The surface this nanobody covers is a patchwork of an arginine-bearing strand, a helical stretch with another arginine, and loops that present aspartates, prolines and exposed backbone. It belongs to an allophanate hydrolase C-terminal domain-containing protein from Actinomycetes.

Target sequence: MQLIGPAFADVPLLDLAARWCGEPAAEPPPRDGWLDLAVCGAHLSGLPLNHQLLGYGGRLRYRARTAGGYRLFALPGPGVPRPGLVRTGDGPAGGIAVEVWSLPQQAVGALLATIPAPLGLGRLTLDDGRAVTGFIAGPEALQGTDISGYGGWRAYVDPGPHPARDQRVTG

Starting nanobody sequence: DVQLQESGGGLVQAGGSLRLSCAASGSLSSMWEVGWWRQAPGKEREFVARIRRGGSTHLADSVKGRFTISIDSAENTLALQMNRLKPEDTAVYYCFAEGLRAYWGQGTQVTVSS

All structures here are computed, and every effect on binding is an estimate that no experiment has tested. Residues are numbered sequentially along each chain, with no antibody numbering scheme.

At the start, the binder's CDR1 lays W32 against target R63 and R154, while its E33 pairs with target R65. In CDR2, R50 and R52 form salt bridges with target D127. CDR3 meets the helix at target R154 and A155. The framework also takes part, with E44 pairing with target R71 and R45, F47 and W104 supplying packing. Each candidate adds binder mutations to the best design so far, the incumbent, and is compared with it.

The first candidate, F96T+Y103N, is predicted to destabilize the complex. Both positions are in CDR3, where F96 rests on target A155 and Y103 only grazes target R168. Two aromatic rings give way to small polar groups, which may cost packing, but the candidate cannot be placed reliably enough to tell. The starting design remains the incumbent.

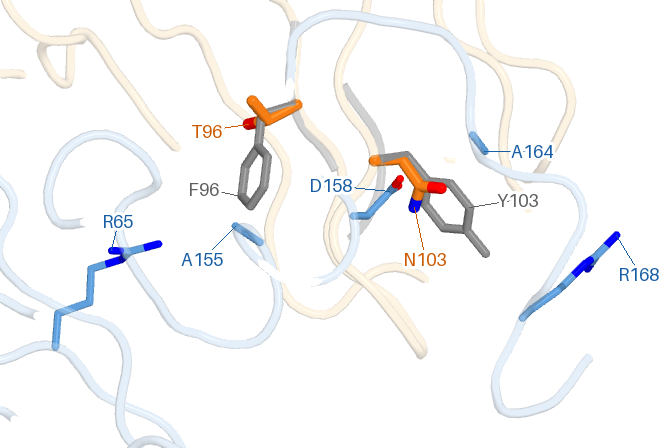
F96T+Y103N overlaid on the earlier pose near target A155 and R168, with old side chains gray, new ones orange and target residues blue. Throughout, dashed lines are the polar contacts of just the one model drawn; the description keeps to bonds found in a majority of the models.

For E33Q+A102W, the predicted effect is negative. Glutamine removes the charge that lets E33 pair with target R65, and tryptophan adds a large ring where CDR3's small A102 sits against target A155. Lost attraction or crowding could be responsible, though no dependable pose emerges to distinguish them. Neither mutation is kept.

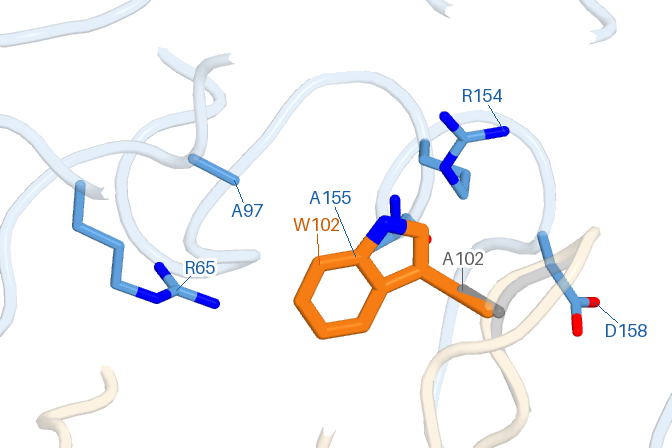
A102W overlaid on the earlier pose, near target R154, A155 and D158.

With R53K+G54A, the modelled interface improves. Neither CDR2 position holds a steady contact with the target, before or after, so the contacts do not explain the gain. The pose does shift, and since alanine restricts the backbone more than glycine, an indirect effect on loop shape is conceivable. This candidate becomes the incumbent.

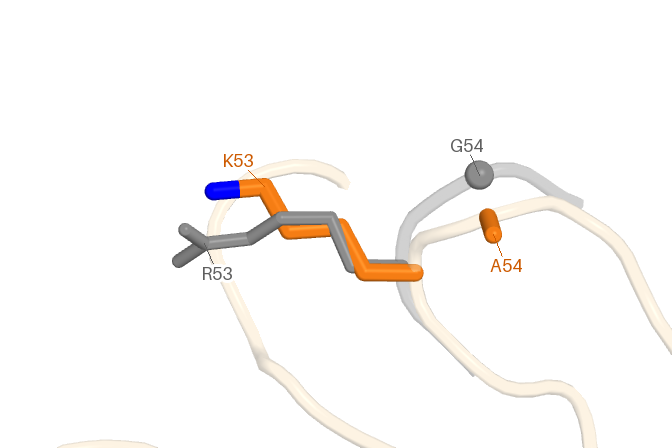
R53K+G54A, with no target residue close enough to be drawn.

R50K+F96Q is predicted to destabilize the complex severely. Binder R50 bridges to target D127, hydrogen-bonds to the backbone of target G94 and lies against target R65 despite their like charges. Lysine keeps the charge but lacks the flat guanidinium group that can donate hydrogen bonds in several directions. Glutamine meanwhile replaces the ring on target A155. The pose is unresolved, and the pair is dropped.

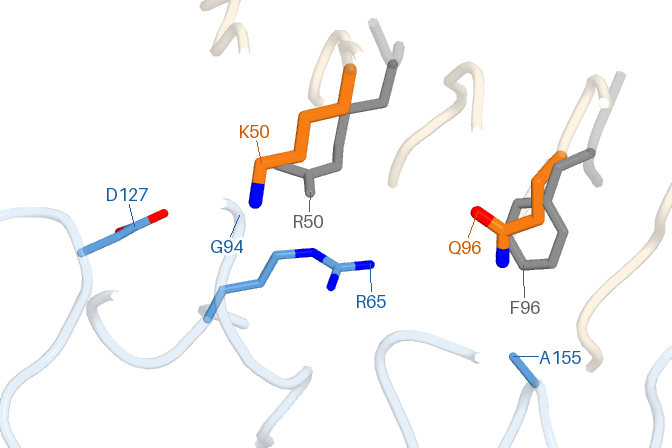
R50K+F96Q with target R65, G94, D127 and A155.

Next comes R50K+L100K, whose predicted effect is strongly negative. CDR3's L100 hydrogen-bonds to target R154 through the backbone, a bond that lysine could in principle preserve, although it brings positive charge near an arginine. With no trustworthy pose, the fate of that bond and of the bridge to target D127 is unknown. The incumbent stays.

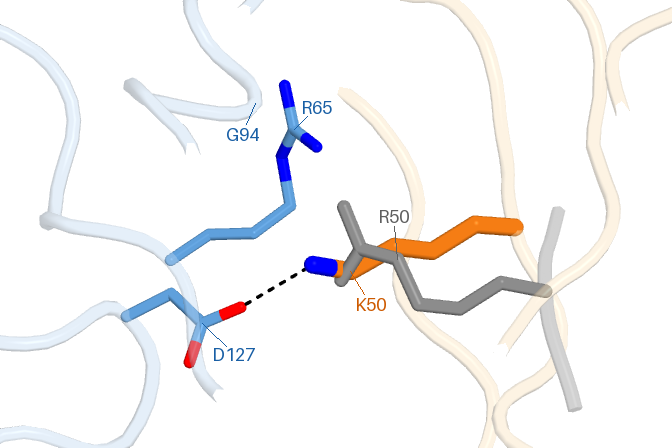
R50K beside target R65, G94 and D127.

Under R50K+G99T, the modelled interface deteriorates sharply, and placement is again uncertain. G99 in CDR3 merely brushes target R154, but a branched threonine could strain the loop. R50K has now fared badly with three different partners, which suggests that positive charge alone is insufficient at position 50, although the mutation is never tested by itself. This pair is also discarded.

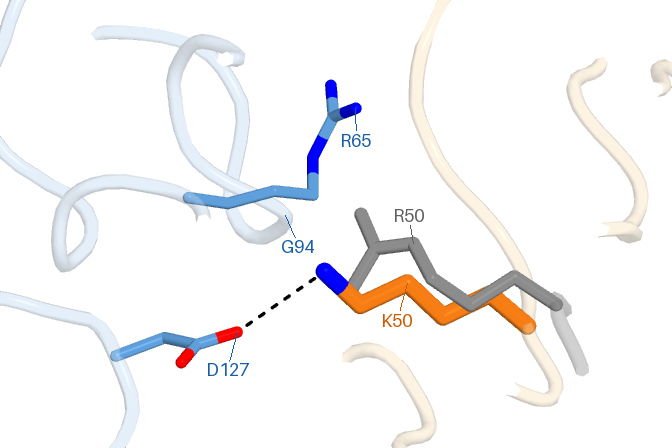
Position 50 as arginine and lysine, with target R65, G94 and D127.

W32Y+R52Y has a large negative predicted effect. The broad indole of W32 lies against target R63 and R154, and tyrosine offers those long side chains less surface. At position 52, tyrosine would relieve repulsion from target R65 but forfeit the salt bridge with target D127. The model settles on no clear arrangement, and the incumbent stands.

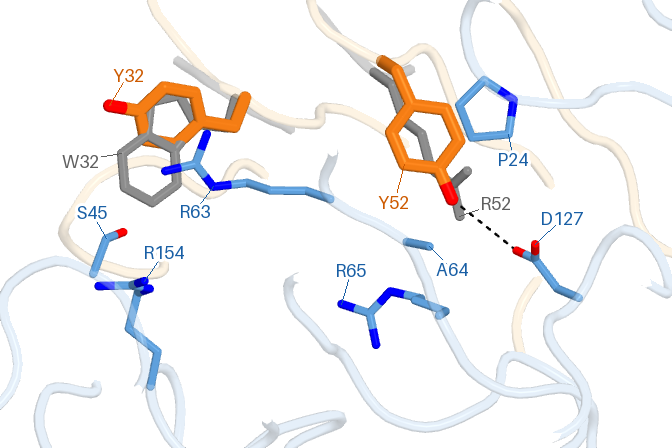
W32Y+R52Y with target residues including R63, R65, D127 and R154.

Combining W32S+L100W is predicted to destabilize the complex greatly. Serine strips away the ring that covers target R63 and R154, while a new indole appears at position 100, beside the backbone bond to R154. An aromatic group in CDR3 apparently cannot stand in for the one in CDR1, though the uncertain pose leaves open which mutation does the harm. Both are set aside.

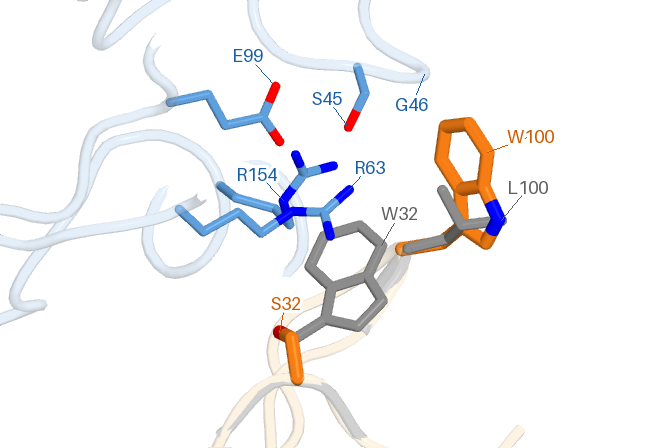
W32S+L100W overlaid on the earlier pose, near target S45, R63 and R154.

H58M+L100K is predicted to stabilize the complex. In CDR2, H58 only skims target A93, G94 and D127, whereas the flexible, nonpolar methionine settles against G94. K100 preserves the backbone bond to target R154. Elsewhere, binder W32 trades target R154 for A64, binder E33 gains packing on target R65, and framework W37 reaches target P92. Binder R50 loses its packing on target R65 and its bond to target G94.

Better cover of the glycine loop may explain the gain, but neither mutation is isolated. Because L100K is tolerated here, R50K looks the likelier cause of their earlier joint setback. Both new mutations enter the incumbent.

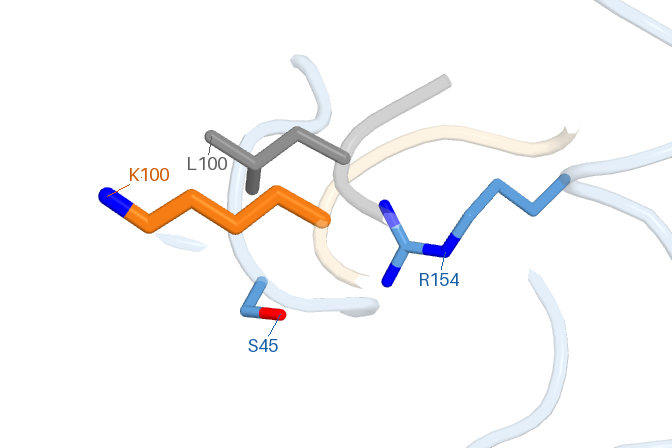
L100K near target S45 and R154.

For W32Y+K100G, the modelled interface deteriorates markedly. Tyrosine shrinks the ring now resting on target R63 and A64, and glycine may loosen the backbone that bonds to target R154. No credible pose is available to check either idea. Every replacement of W32 so far accompanies a large predicted loss, hinting that the full indole matters. The incumbent is retained.

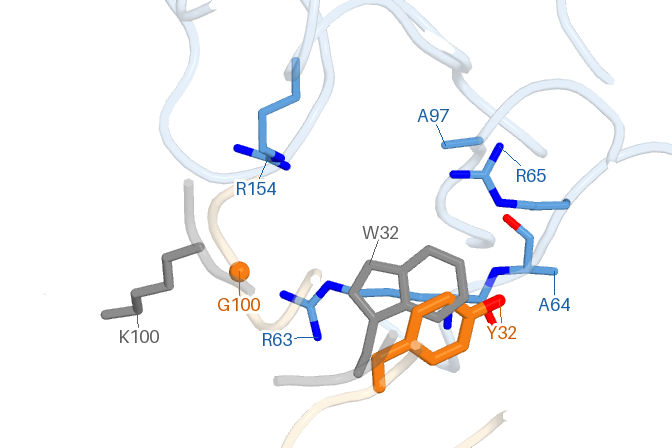
W32Y+K100G with target R63, A64, R65 and R154.

The predicted effect of F96K+R101D is heavily negative. CDR3's R101 lies against target D158 and forms a salt bridge with it, so aspartate would turn attraction into repulsion. Lysine also puts a charge where F96 meets the methyl group of target A155. Both are plausible liabilities, unconfirmed because the binder's position is ill-defined, and neither is carried forward.

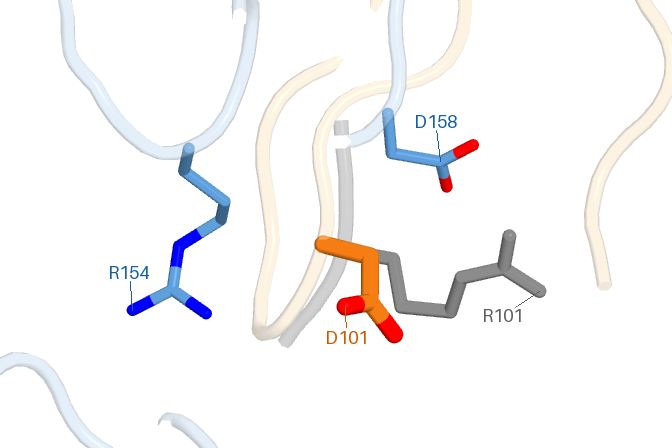
R101D overlaid on the earlier pose, near target R154 and D158.

F96V+E98S is predicted to destabilize the complex substantially. Valine stays nonpolar but has less reach toward target A155. Serine removes the carboxylate with which CDR3's E98 pairs with target R154, along with some of the packing between them. Losing an acid on this arginine-rich face is a reasonable suspect, though there is no reliable pose to inspect. The incumbent holds.

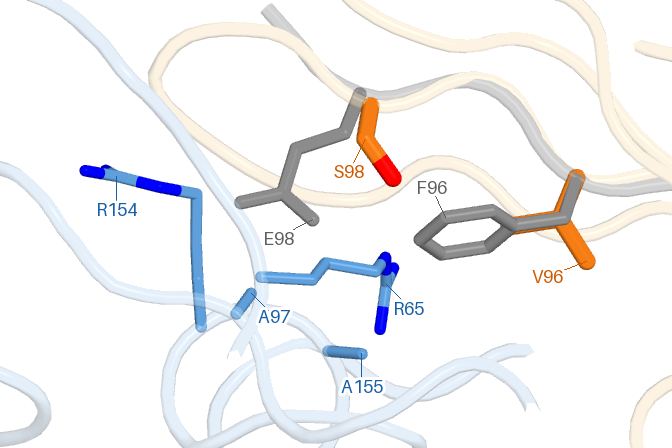
F96V+E98S overlaid on the earlier pose, near target R65, R154 and A155.

M58F+K100D has a positive predicted effect. Phenylalanine extends the packing at position 58 from target G94 to A93 as well, and a flat ring suits a loop whose tiny side chains leave the backbone exposed. D100 keeps the backbone bond to target R154 and adds a salt bridge with target R63, which lysine could not make. Either or both may outweigh the loss of binder W104's contact with target A155. The pair joins the incumbent.

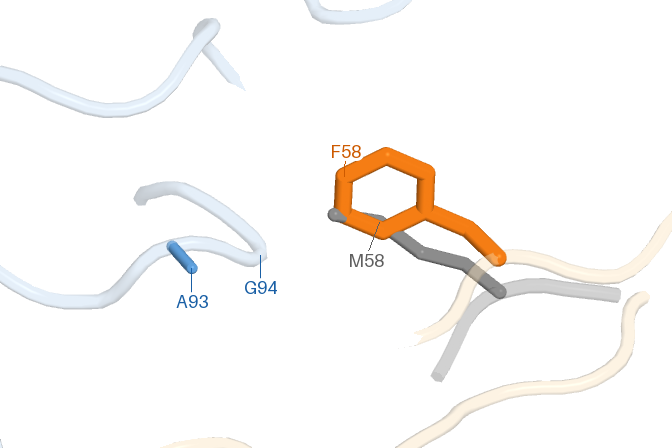
M58F beside target A93 and G94.

With R50H+F58Y, the modelled interface deteriorates steeply. The shorter, mostly neutral histidine loses the salt bridge with target D127 and makes only glancing contact with target R65. Tyrosine still covers target G94 but exchanges packing on A93 for a hydrogen bond to its backbone. Binder W104 also regains target A155 and bonds to its backbone. These new hydrogen bonds seem unable to repay the lost salt bridge, though tyrosine may share the blame. The candidate is rejected.

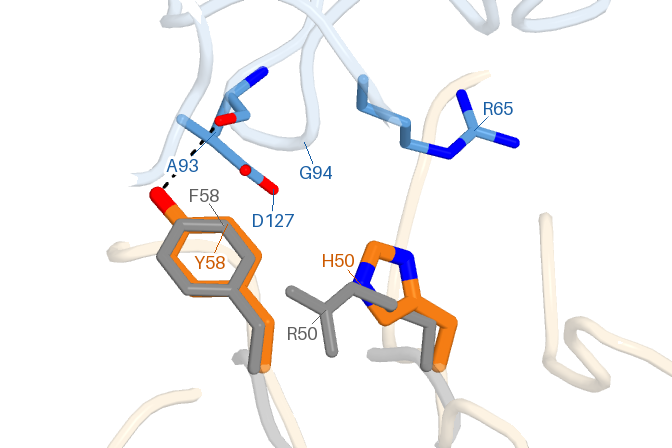
R50H+F58Y with target R65, A93, G94 and D127.

F96T+Y103M is predicted to stabilize the complex. In the incumbent, F96 rests on target A155 and Y103 on target G160 and P161, yet neither replacement keeps a steady contact. Instead the pose shifts. Binder E98 leaves target R154 for a salt bridge with target R65, binder W32 extends onto R65 too, and binder W104 gains target P163.

Removing the rings may let the binder settle differently. F96T also appeared in the first candidate, with another partner and background, so its value seems to depend on context, and the ring at 96 is evidently dispensable here. This becomes the incumbent.

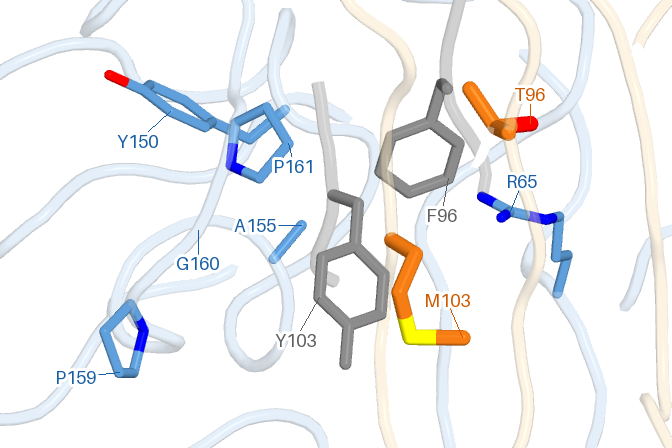
F96T+Y103M with target residues including R65, A155, G160 and P161.

For F58S+D100N, the predicted effect is sharply negative. Serine gives up the ring's contact with target A93 and G94. Asparagine resembles aspartate in shape but has no charge, and both the salt bridge with target R63 and the backbone bond to target R154 disappear. The binder adopts a different pose, consistent with these positions helping to anchor it, and the mutations are abandoned.

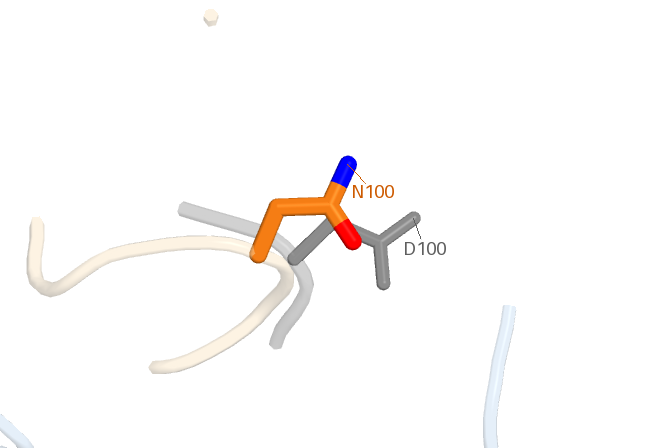
D100N with the old binder overlaid on the new pose and no target residue close enough to be drawn.

The modelled interface deteriorates with F58K+R101I. Lysine hydrogen-bonds to the backbone of target A93 but gives up the ring's packing on that loop. Isoleucine cannot pair with target D158 and only just reaches target R154. The pose shifts, and the new hydrogen bond appears to be poor compensation for the lost packing and salt bridge. The incumbent is unchanged.

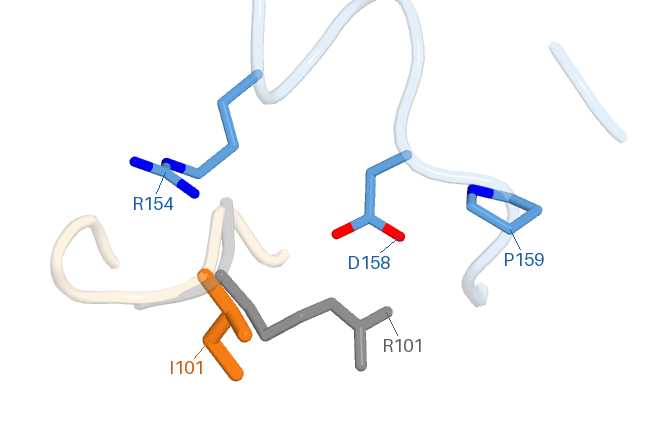
R101I near target R154, D158 and P159.

R50E+R52K is predicted to destabilize the complex profoundly. Both binder arginines pair with target D127. Glutamate would set a negative charge against that aspartate, while lysine offers fewer hydrogen bonds and is still positive near target R65. Repulsion at D127 is a likely cause, although no well-defined pose shows it. The pair is not adopted.

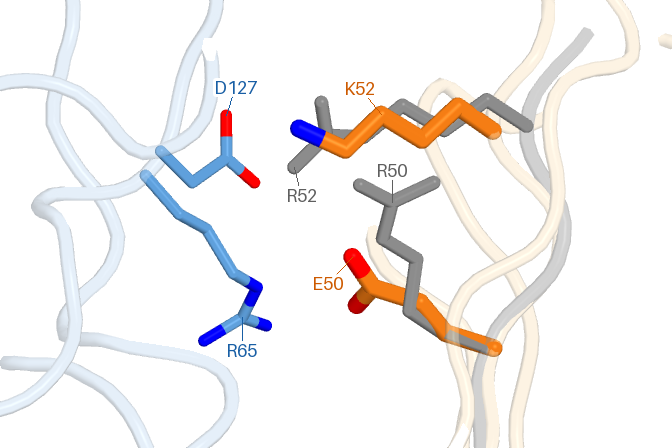
R50E+R52K overlaid on the earlier pose, near target R65 and D127.

The best design overall is the incumbent formed by F96T+Y103M, which carries R53K+G54A+H58F+F96T+L100D+Y103M relative to the start. Its interface is modelled with confidence, and it is predicted to bind far better than the starting nanobody.

Final nanobody sequence: DVQLQESGGGLVQAGGSLRLSCAASGSLSSMWEVGWWRQAPGKEREFVARIRKAGSTFLADSVKGRFTISIDSAENTLALQMNRLKPEDTAVYYCTAEGDRAMWGQGTQVTVSS

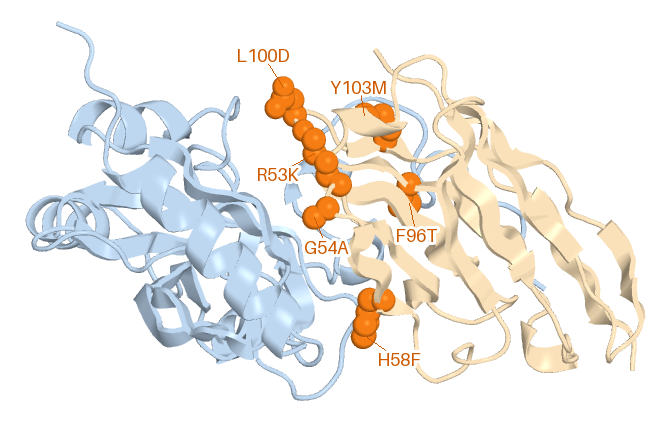
The whole final complex, with the target pale blue, the binder pale orange and side chains that differ from the start as orange spheres.

The predictions favor a binder that answers this target's charges one patch at a time. Acids at binder positions 33 and 98 face target R65, and an aspartate at 100 meets target R63 while its backbone bonds to target R154. Arginines at binder 50 and 52 engage target D127, and another at 101 engages target D158.

The favored packing comes from tryptophan at binder 32 across the target's R63 to R65 strand, phenylalanine at 58 on the target's A93 and G94, and a small alanine at 102 against the helix. The framework, left unmutated throughout, completes the interface: E44 pairs with target R71, and W37, R45, F47, Y94 and W104 cover the surface around target P92, G94, G149, Y150 and P163. Binder positions 96 and 103 can do without their rings in the final setting.

The predictions argue against replacing binder R50, even with lysine, shrinking W32, neutralizing or reversing the paired charges, and trading the packing at 58 for a polar contact. Since every candidate changes two residues, these preferences remain inferences, best supported where the same position gives a similar result with different partners.